Interviewer: How does a small protein grip a stretch of sheet that mixes greasy side chains with backbone groups needing hydrogen bonds? That is the problem at this site on a SnoaL-like domain-containing protein from Mycobacterium, and we start with a 70-residue minibinder.

Target: MGRLPVPLPGPVRKAINAVNAGDTRSLLALFTPNTGYVKDWGRKFRGSEAIRSWSNREFIGRHVKLQVATFYLTDEGDTVVIAEVGGFGFKSPCAFTFHVDGELLTNMRTCRY

Starting binder: SDEVEIRVRLGSATFLFTIRRESPDTLEVRVRREGKKTRSPMANIVPAEELPKTLATYIRALAAYVADEQ

Folding the sequences together gives this model.
Amino acid sequence: MGRLPVPLPGPVRKAINAVNAGDTRSLLALFTPNTGYVKDWGRKFRGSEAIRSWSNREFIGRHVKLQVATFYLTDEGDTVVIAEVGGFGFKSPCAFTFHVDGELLTNMRTCRY
Amino acid sequence: SDEVEIRVRLGSATFLFTIRRESPDTLEVRVRREGKKTRSPMANIVPAEELPKTLATYIRALAAYVADEQ
């Protein structure tokens, strides 16, 4: 048993840390260049400028904090993270999906919080 | 048996929660999705009295996730 038997994939952990630190540059750097995207409510934001604009408006710019409760992995390379999303004194549970390719993310799908 | 399995249907998906006593005061909770090739490499250890809140958190998060998946 010990501590966690399998840690979060590195890019996923780094993404969550970047969000919690309000570190937009570190978050954007985790996406595959030019092809990485965020999907939110069926909308895709592809490439660093689109992701930055979305994040400033809807994500980091809203000062969200993620408290990871658990996660699971799929054989297709997805990591589904269940987290409490908080800010301004309240929390909402969400599931985030990250698709990992090596040390980078090809995409992140957000939940409504 | 020292493990309970709860099946929860959320929209078109089914999730399996396994709950096992970890200590007198704590439970191990695992989650996986039925019908997908999933690995659940991490169990969440929670106080036994917080099990209802923990399950509600997971269910709310996964319900929203499935709704967005379409």

Designer: All structures and outcomes here are computed, with no experiment behind them. At the start, binder K37, R39 and N44 hydrogen-bond to the backbone of target D75, L73 and A69. The binder's helix lies across target V80, I82 and P93 to A95. Each design is compared with the template, our best so far.

Interviewer: What does S40G+Y58W+Y65M do?

Designer: Predicted affinity increases, and this becomes the template. In the helix, the larger W58 keeps tyrosine's contacts with target T70 and I82 and adds A69, while M65 takes over the packing on V80 and A95. Strand position 40 trades a faint touch on target Y72 for one on V6. Binder K36 gains a salt bridge to target E76, though binder T57 loses its hydrogen bond to E84 and P41 leaves F71. No single change can take the credit.

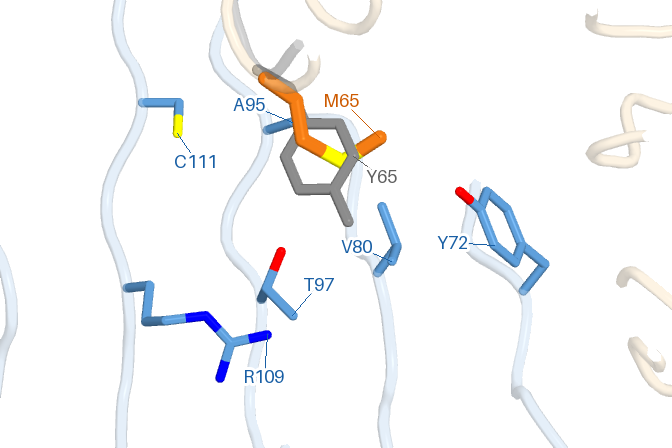
Y65M near target Y72, V80 and A95, with the old side chain gray, the new one orange and target residues blue. These views use one predicted model apiece and draw its polar contacts as dashes; the text counts only contacts that most of the models share.

Interviewer: And L62F, in the helix?

Designer: Predicted binding is reduced. Leucine packs against target I82, and phenylalanine reaches Y72 as well, but binder W58 loses I82. The ring may crowd its neighbor.

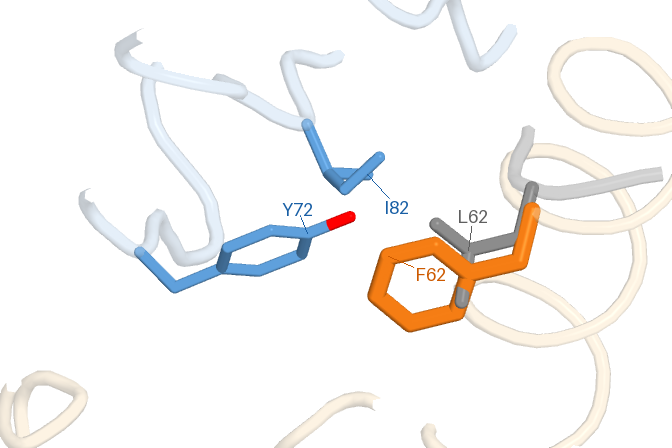
L62F with target Y72 and I82.

Interviewer: What about A61D?

Designer: It is computed to be strongly unfavorable, with no reliable docked arrangement. This helix alanine nestles against target I82, P93, C94 and A95. Aspartate probably fits poorly there, and burying its charge would be costly.

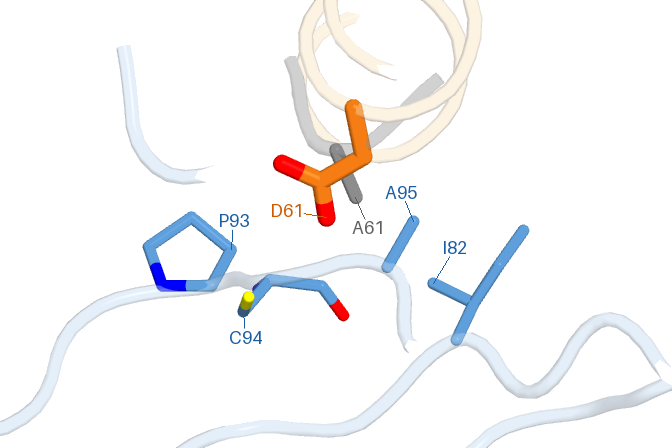
A61D with target I82, P93, C94 and A95.

Interviewer: How does R60N+L62F fare?

Designer: Predicted affinity decreases. Binder R60 rests on target P93, whereas the shorter asparagine finds no lasting partner. F62 again touches target Y72 and I82. Since L62F is unfavorable alone, the effect of R60N is unclear.

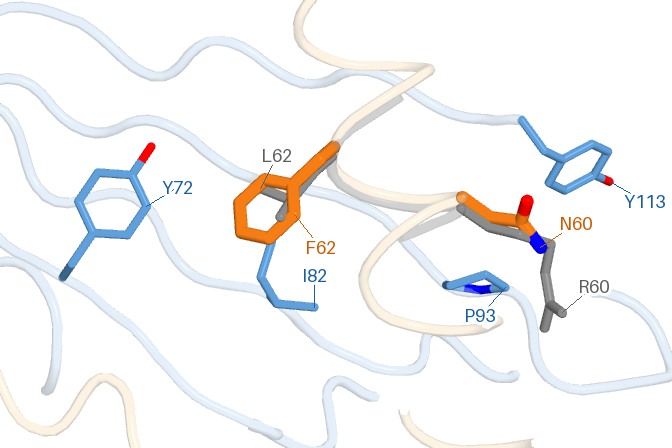
L62F and R60N with target Y72, I82 and P93.

Interviewer: What happens with M42N?

Designer: Predicted binding is improved, and the template takes it on. This loop methionine simply packs against target F71. With asparagine, the residue makes backbone hydrogen bonds with T70 and F71 and lies against Y72. Binder A43 also bonds to target T70, binder D68 bonds to target K39, and binder P41 regains F71. A compact polar residue seems to let the loop pair with the target's strand.

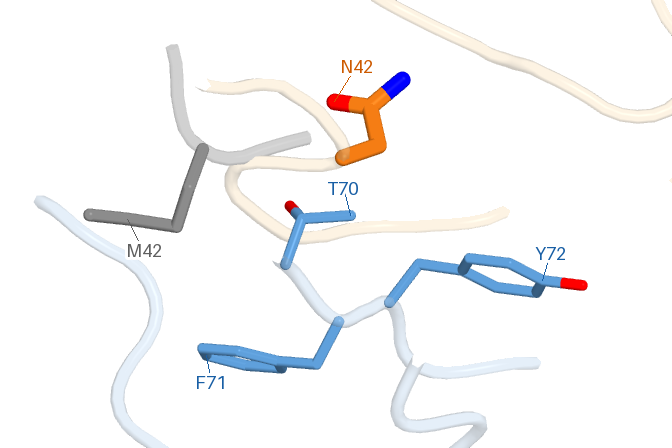
M42N with target T70, F71 and Y72, the old binder overlaid on the new pose.

Interviewer: And V31L+N42F+A61M?

Designer: Predicted affinity decreases sharply, and no convincing complex emerges. Strand residue V31 only grazes target I82, but the other changes replace the hydrogen-bonding asparagine and enlarge the snug alanine. Either could be responsible, and leucine may contribute.

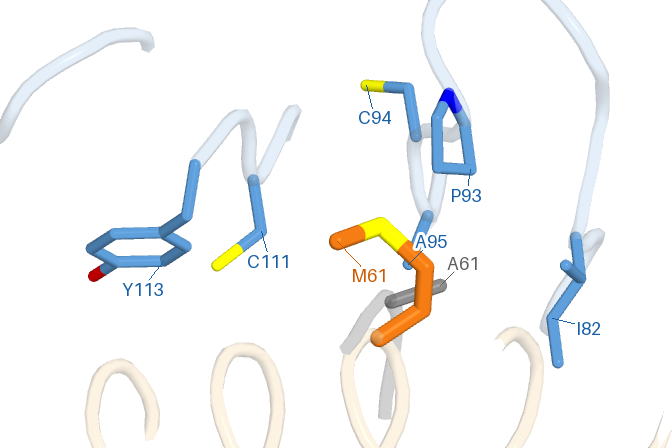
A61M with target I82, P93, C94 and A95.

Interviewer: What does G40A do?

Designer: That change is computed to be unfavorable. Glycine brushes target V6 and F71, and alanine only V6. The bonds from binder A43 and D68 disappear, and binder N42 replaces P41 in packing on F71. Glycine may allow a backbone shape that even a methyl group disturbs.

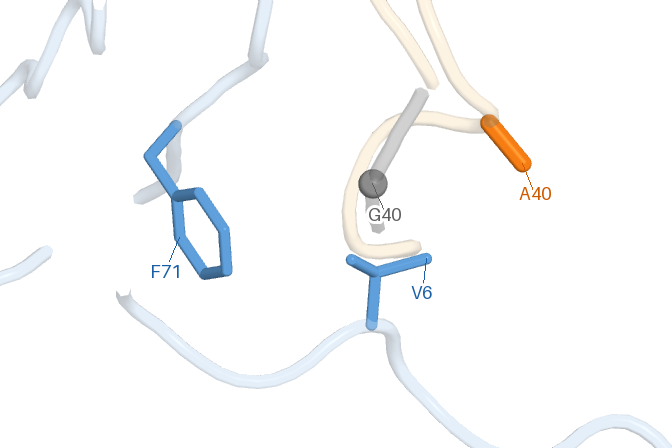
G40A with target V6 and F71.

Interviewer: How about F15V+K53M?

Designer: Predicted binding is reduced. Strand residue F15 loses its light touch on target Y72, and helix position 53 has no stable contact either way. Binder R33 picks up Y72, but the backbone bonds from binder N42 to F71 and A43 to T70 go. The effect may be indirect, through the binder's own packing.

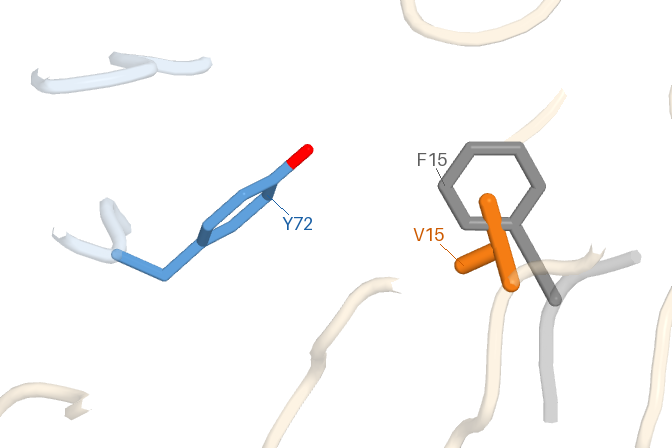
F15V with target Y72.

Interviewer: And N42S+A61Y?

Designer: Predicted affinity decreases greatly, leaving no dependable pose. Serine may not sustain asparagine's bonds to target T70 and F71, and tyrosine puts a large ring where a methyl meets target P93 to A95. Their effects cannot be separated.

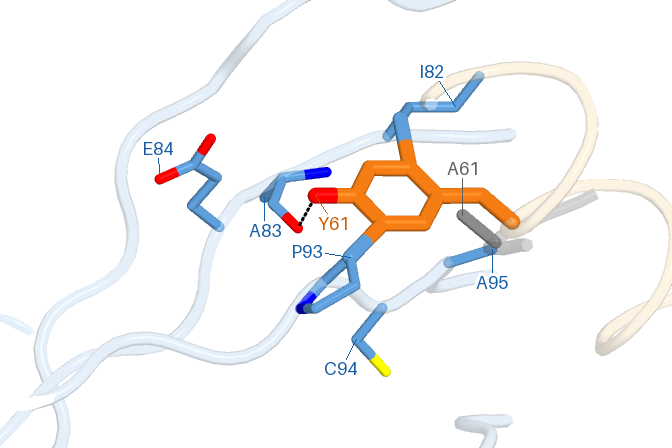
A61Y with target I82, P93, C94 and A95.

Interviewer: What about A43E+A61Q?

Designer: This design is computed to be highly unfavorable, and its placement is uncertain. Glutamate adds charge where the loop bonds to target T70. Glutamine is neutral but long, so if it is the cause, size may matter at binder position 61 even without charge.

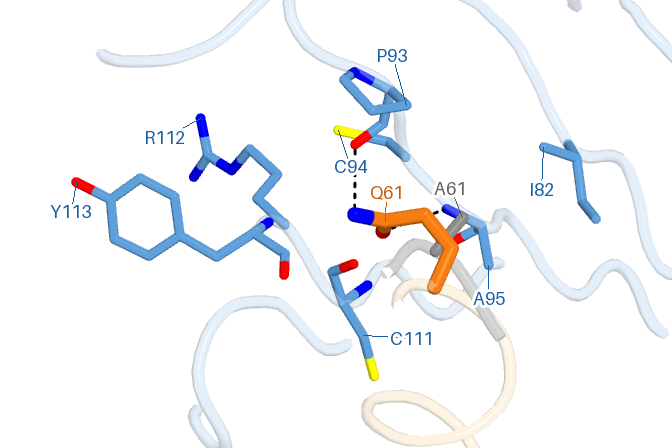
A61Q with target I82, P93, C94 and A95.

Interviewer: How does K37D+R60K+D68N compare?

Designer: Predicted binding is reduced. Loop residue K37 packs against target D75, while aspartate only skims L73 and T74, perhaps repelled by the nearby acids. K60 keeps arginine's contact with target P93. At the helix end, N68 gives up the salt bridge to target K39 for contacts with target W41 and T110. Binder A43 also loses its bond to T70.

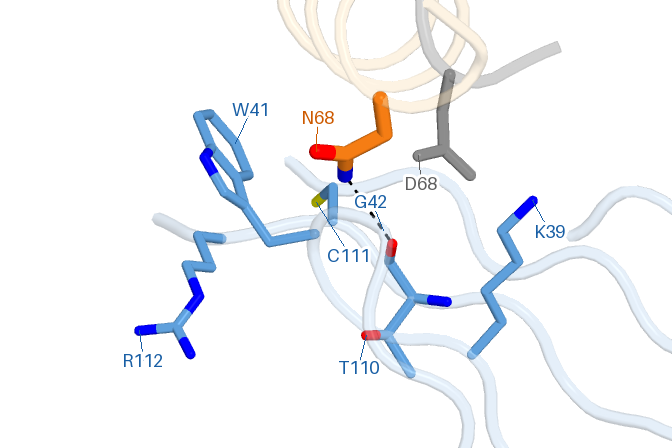
D68N with target K39, W41 and T110.

Interviewer: And A64K+M65I?

Designer: Predicted affinity decreases steeply. Yet helix position 64 still meets target C111, and 65 still meets V80 and A95. Only the backbone bond between binder D68 and target K39 goes, so the contacts do not explain so large a drop.

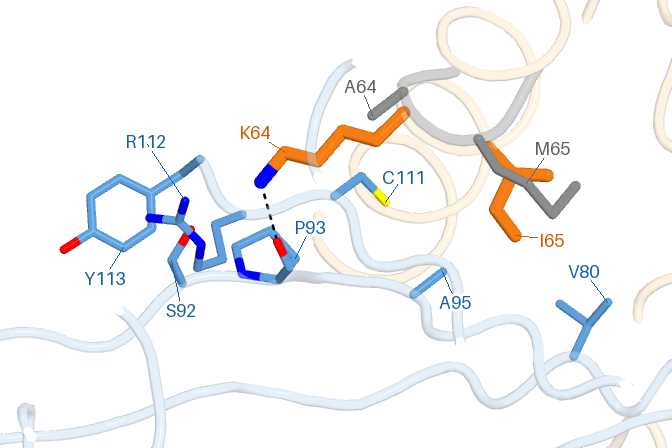
M65I and A64K with target V80, A95 and C111.

Interviewer: What comes of F15L+A43G?

Designer: Predicted binding is greatly reduced, with no credible binding mode. Binder F15 hardly reaches target Y72, and A43 bonds to T70 through backbone, which glycine also has. A looser loop or altered internal packing might be responsible.

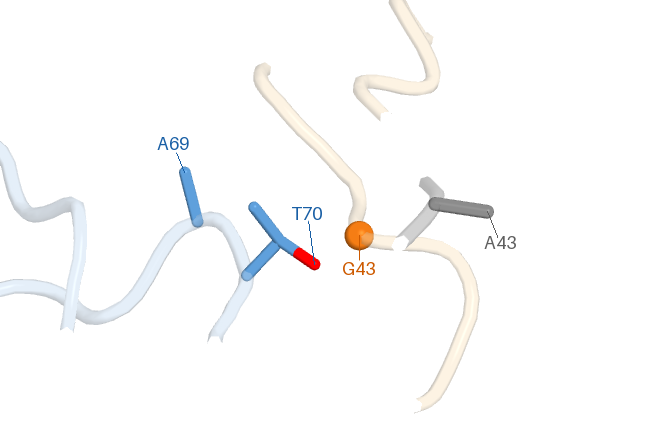
A43G with target A69 and T70.

Interviewer: And R39M+A43E+L62W?

Designer: The combination is computed to be very unfavorable, and no trustworthy pose results. Binder R39 and A43 sit where the backbone bonds to target L73 and T70. Tryptophan at 62 may crowd target I82, given that phenylalanine is already unfavorable, but any of the three could matter.

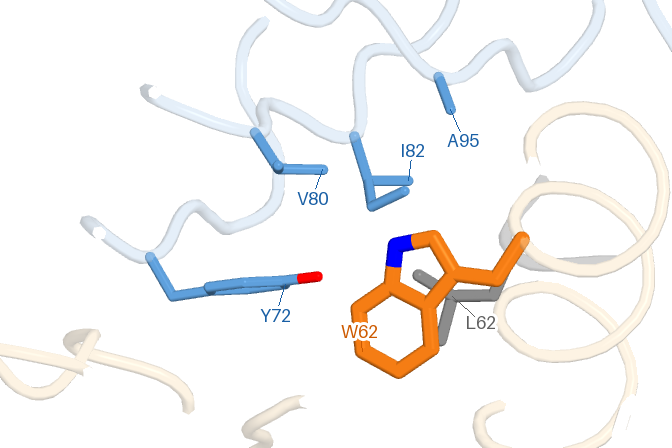
L62W with target Y72, V80, I82 and A95.

Interviewer: What does T38V do?

Designer: Predicted affinity decreases. This loop threonine packs against target Y72, and valine, similar in shape but lacking the hydroxyl, adds L73. However, the backbone bonds from binder N42 to F71 and A43 to T70 are lost, which may outweigh the added packing in this template.

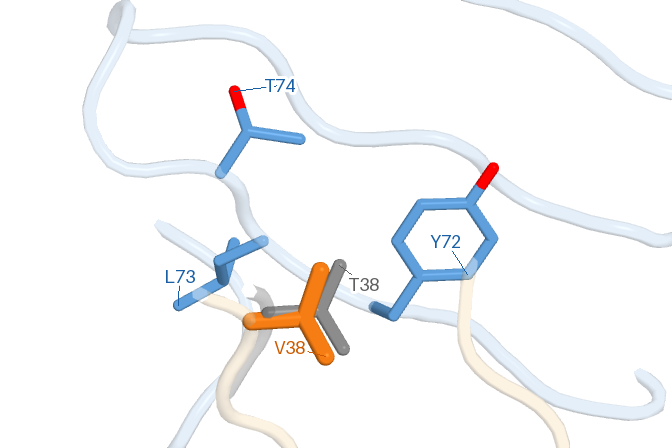
T38V with target Y72, L73 and T74.

Interviewer: How about R60L+A64D?

Designer: Predicted binding is essentially unchanged, so the template stays. Leucine keeps the contact with target P93. Where alanine touches target C111, aspartate hydrogen-bonds to target W41 and the R112 backbone. Binder E69 gains a salt bridge to target R109, while binder D68 loses its backbone bond to target K39. The gains and losses may cancel.

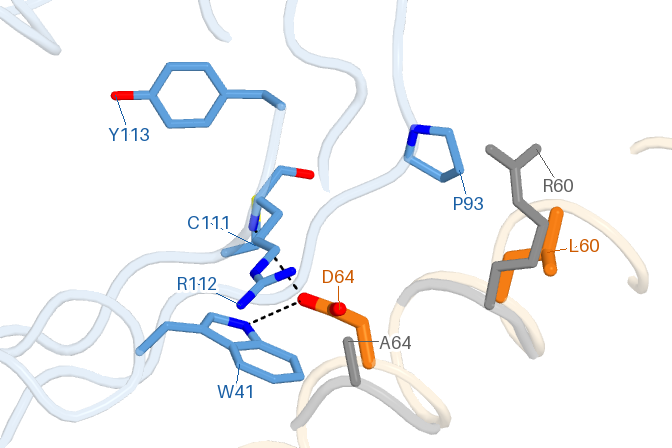
A64D and R60L with target W41, P93, C111 and R112.

Interviewer: And T57I+A61R?

Designer: Predicted affinity decreases drastically, and the binder finds no well-defined position. Isoleucine removes a helix hydroxyl beside target E84 and P93. Arginine is far bigger than the alanine facing target P93 to A95, making crowding the likelier explanation.

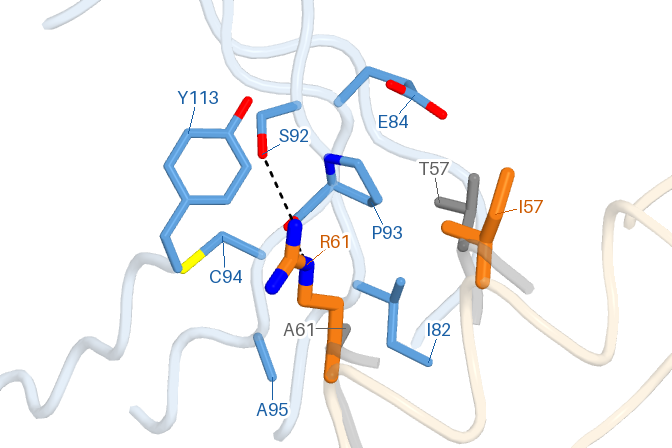
A61R and T57I with target E84, P93, C94 and A95.

Interviewer: What happens with N44A+D68T?

Designer: Predicted binding is about unchanged, and neither change is kept. Strand position 44 loses its hydrogen bond to target A69, and 68 swaps its salt bridge with target K39 for packing on C111. Backbone bonds to target F71 and T70 also go, but binder I45 forms one with target R3, and binder R39 and P41 add packing, which may compensate.

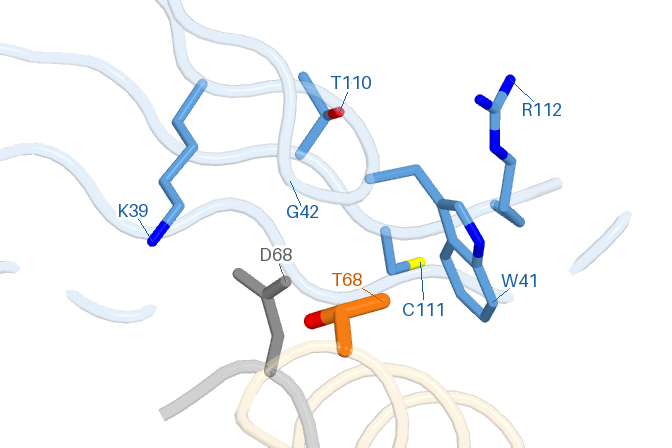
D68T with target K39, W41 and C111.

Interviewer: And T38V+P41V?

Designer: Predicted binding is greatly improved, making this the template. The pose shifts: binder V41 packs against target Y72, where proline lay on F71, and V38 only brushes Y72 to D75. Binder E28 gains a salt bridge to target R3, and binder R33 and R39 pack on Y72 and D75. The bonds from binder A43 and D68 go, as does A61's contact with target A95. Valine suits a strand better than proline, which may help the chains align. Since T38V alone is unfavorable, the gain appears to need P41V, by itself or in partnership.

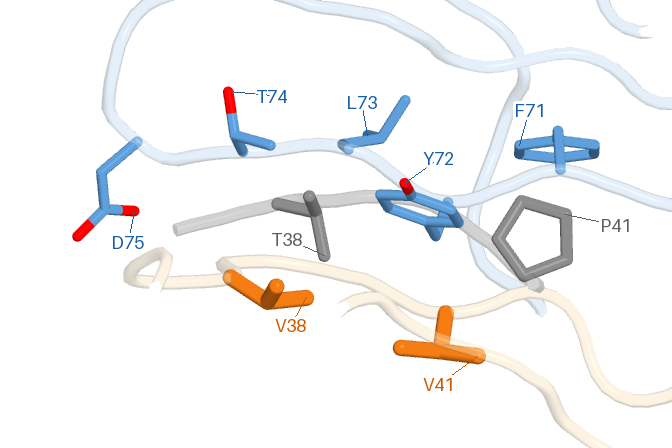
P41V and T38V with target F71 to D75, the old binder overlaid on the new pose.

Interviewer: Which design is best overall?

Designer: That one, combining T38V+S40G+P41V+M42N+Y58W+Y65M. Its interface is confidently modelled, and its predicted affinity is far above the start.

Final binder: SDEVEIRVRLGSATFLFTIRRESPDTLEVRVRREGKKVRGVNANIVPAEELPKTLATWIRALAAMVADEQ

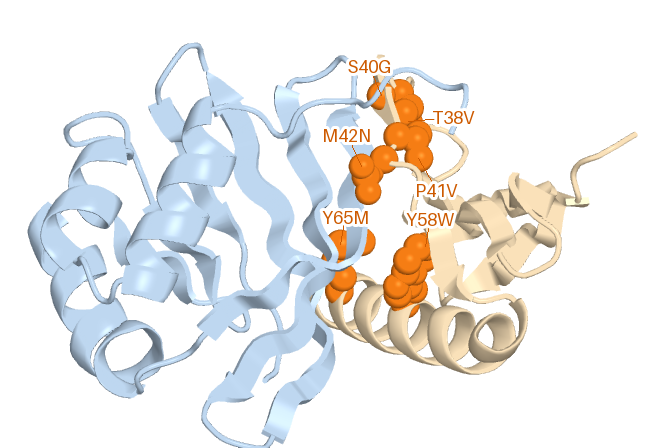
The final complex, target pale blue and binder pale orange, with side chains that differ from the start as orange spheres.

Interviewer: So what does this target want from a binder?

Designer: The predictions favor backbone pairing along target A69 to D75, carried by binder K37, R39, G40, N42 and N44. They prefer glycine to alanine at 40, valine at 41 alongside V38, and a compact polar asparagine at 42.

On the helix, they favor hydrophobic side chains sized to fit: W58 on target T70 and I82, L62 on I82, M65 on V80 and A95, and a tiny A61 against P93 and C94. Binder T57 and R60 also cover P93. At the rim, binder K36 and E28 supply opposite charges for target E76 and R3, although binder R20 and R30 still put like charge near R3.

They disfavor aromatic bulk at 62 and every design that enlarges 61, though only aspartate is tried there alone. Designs altering binder F15 or A43 also fare poorly, always alongside other changes. Extra side-chain contact tends to offer little predicted benefit when it disturbs the backbone pairing.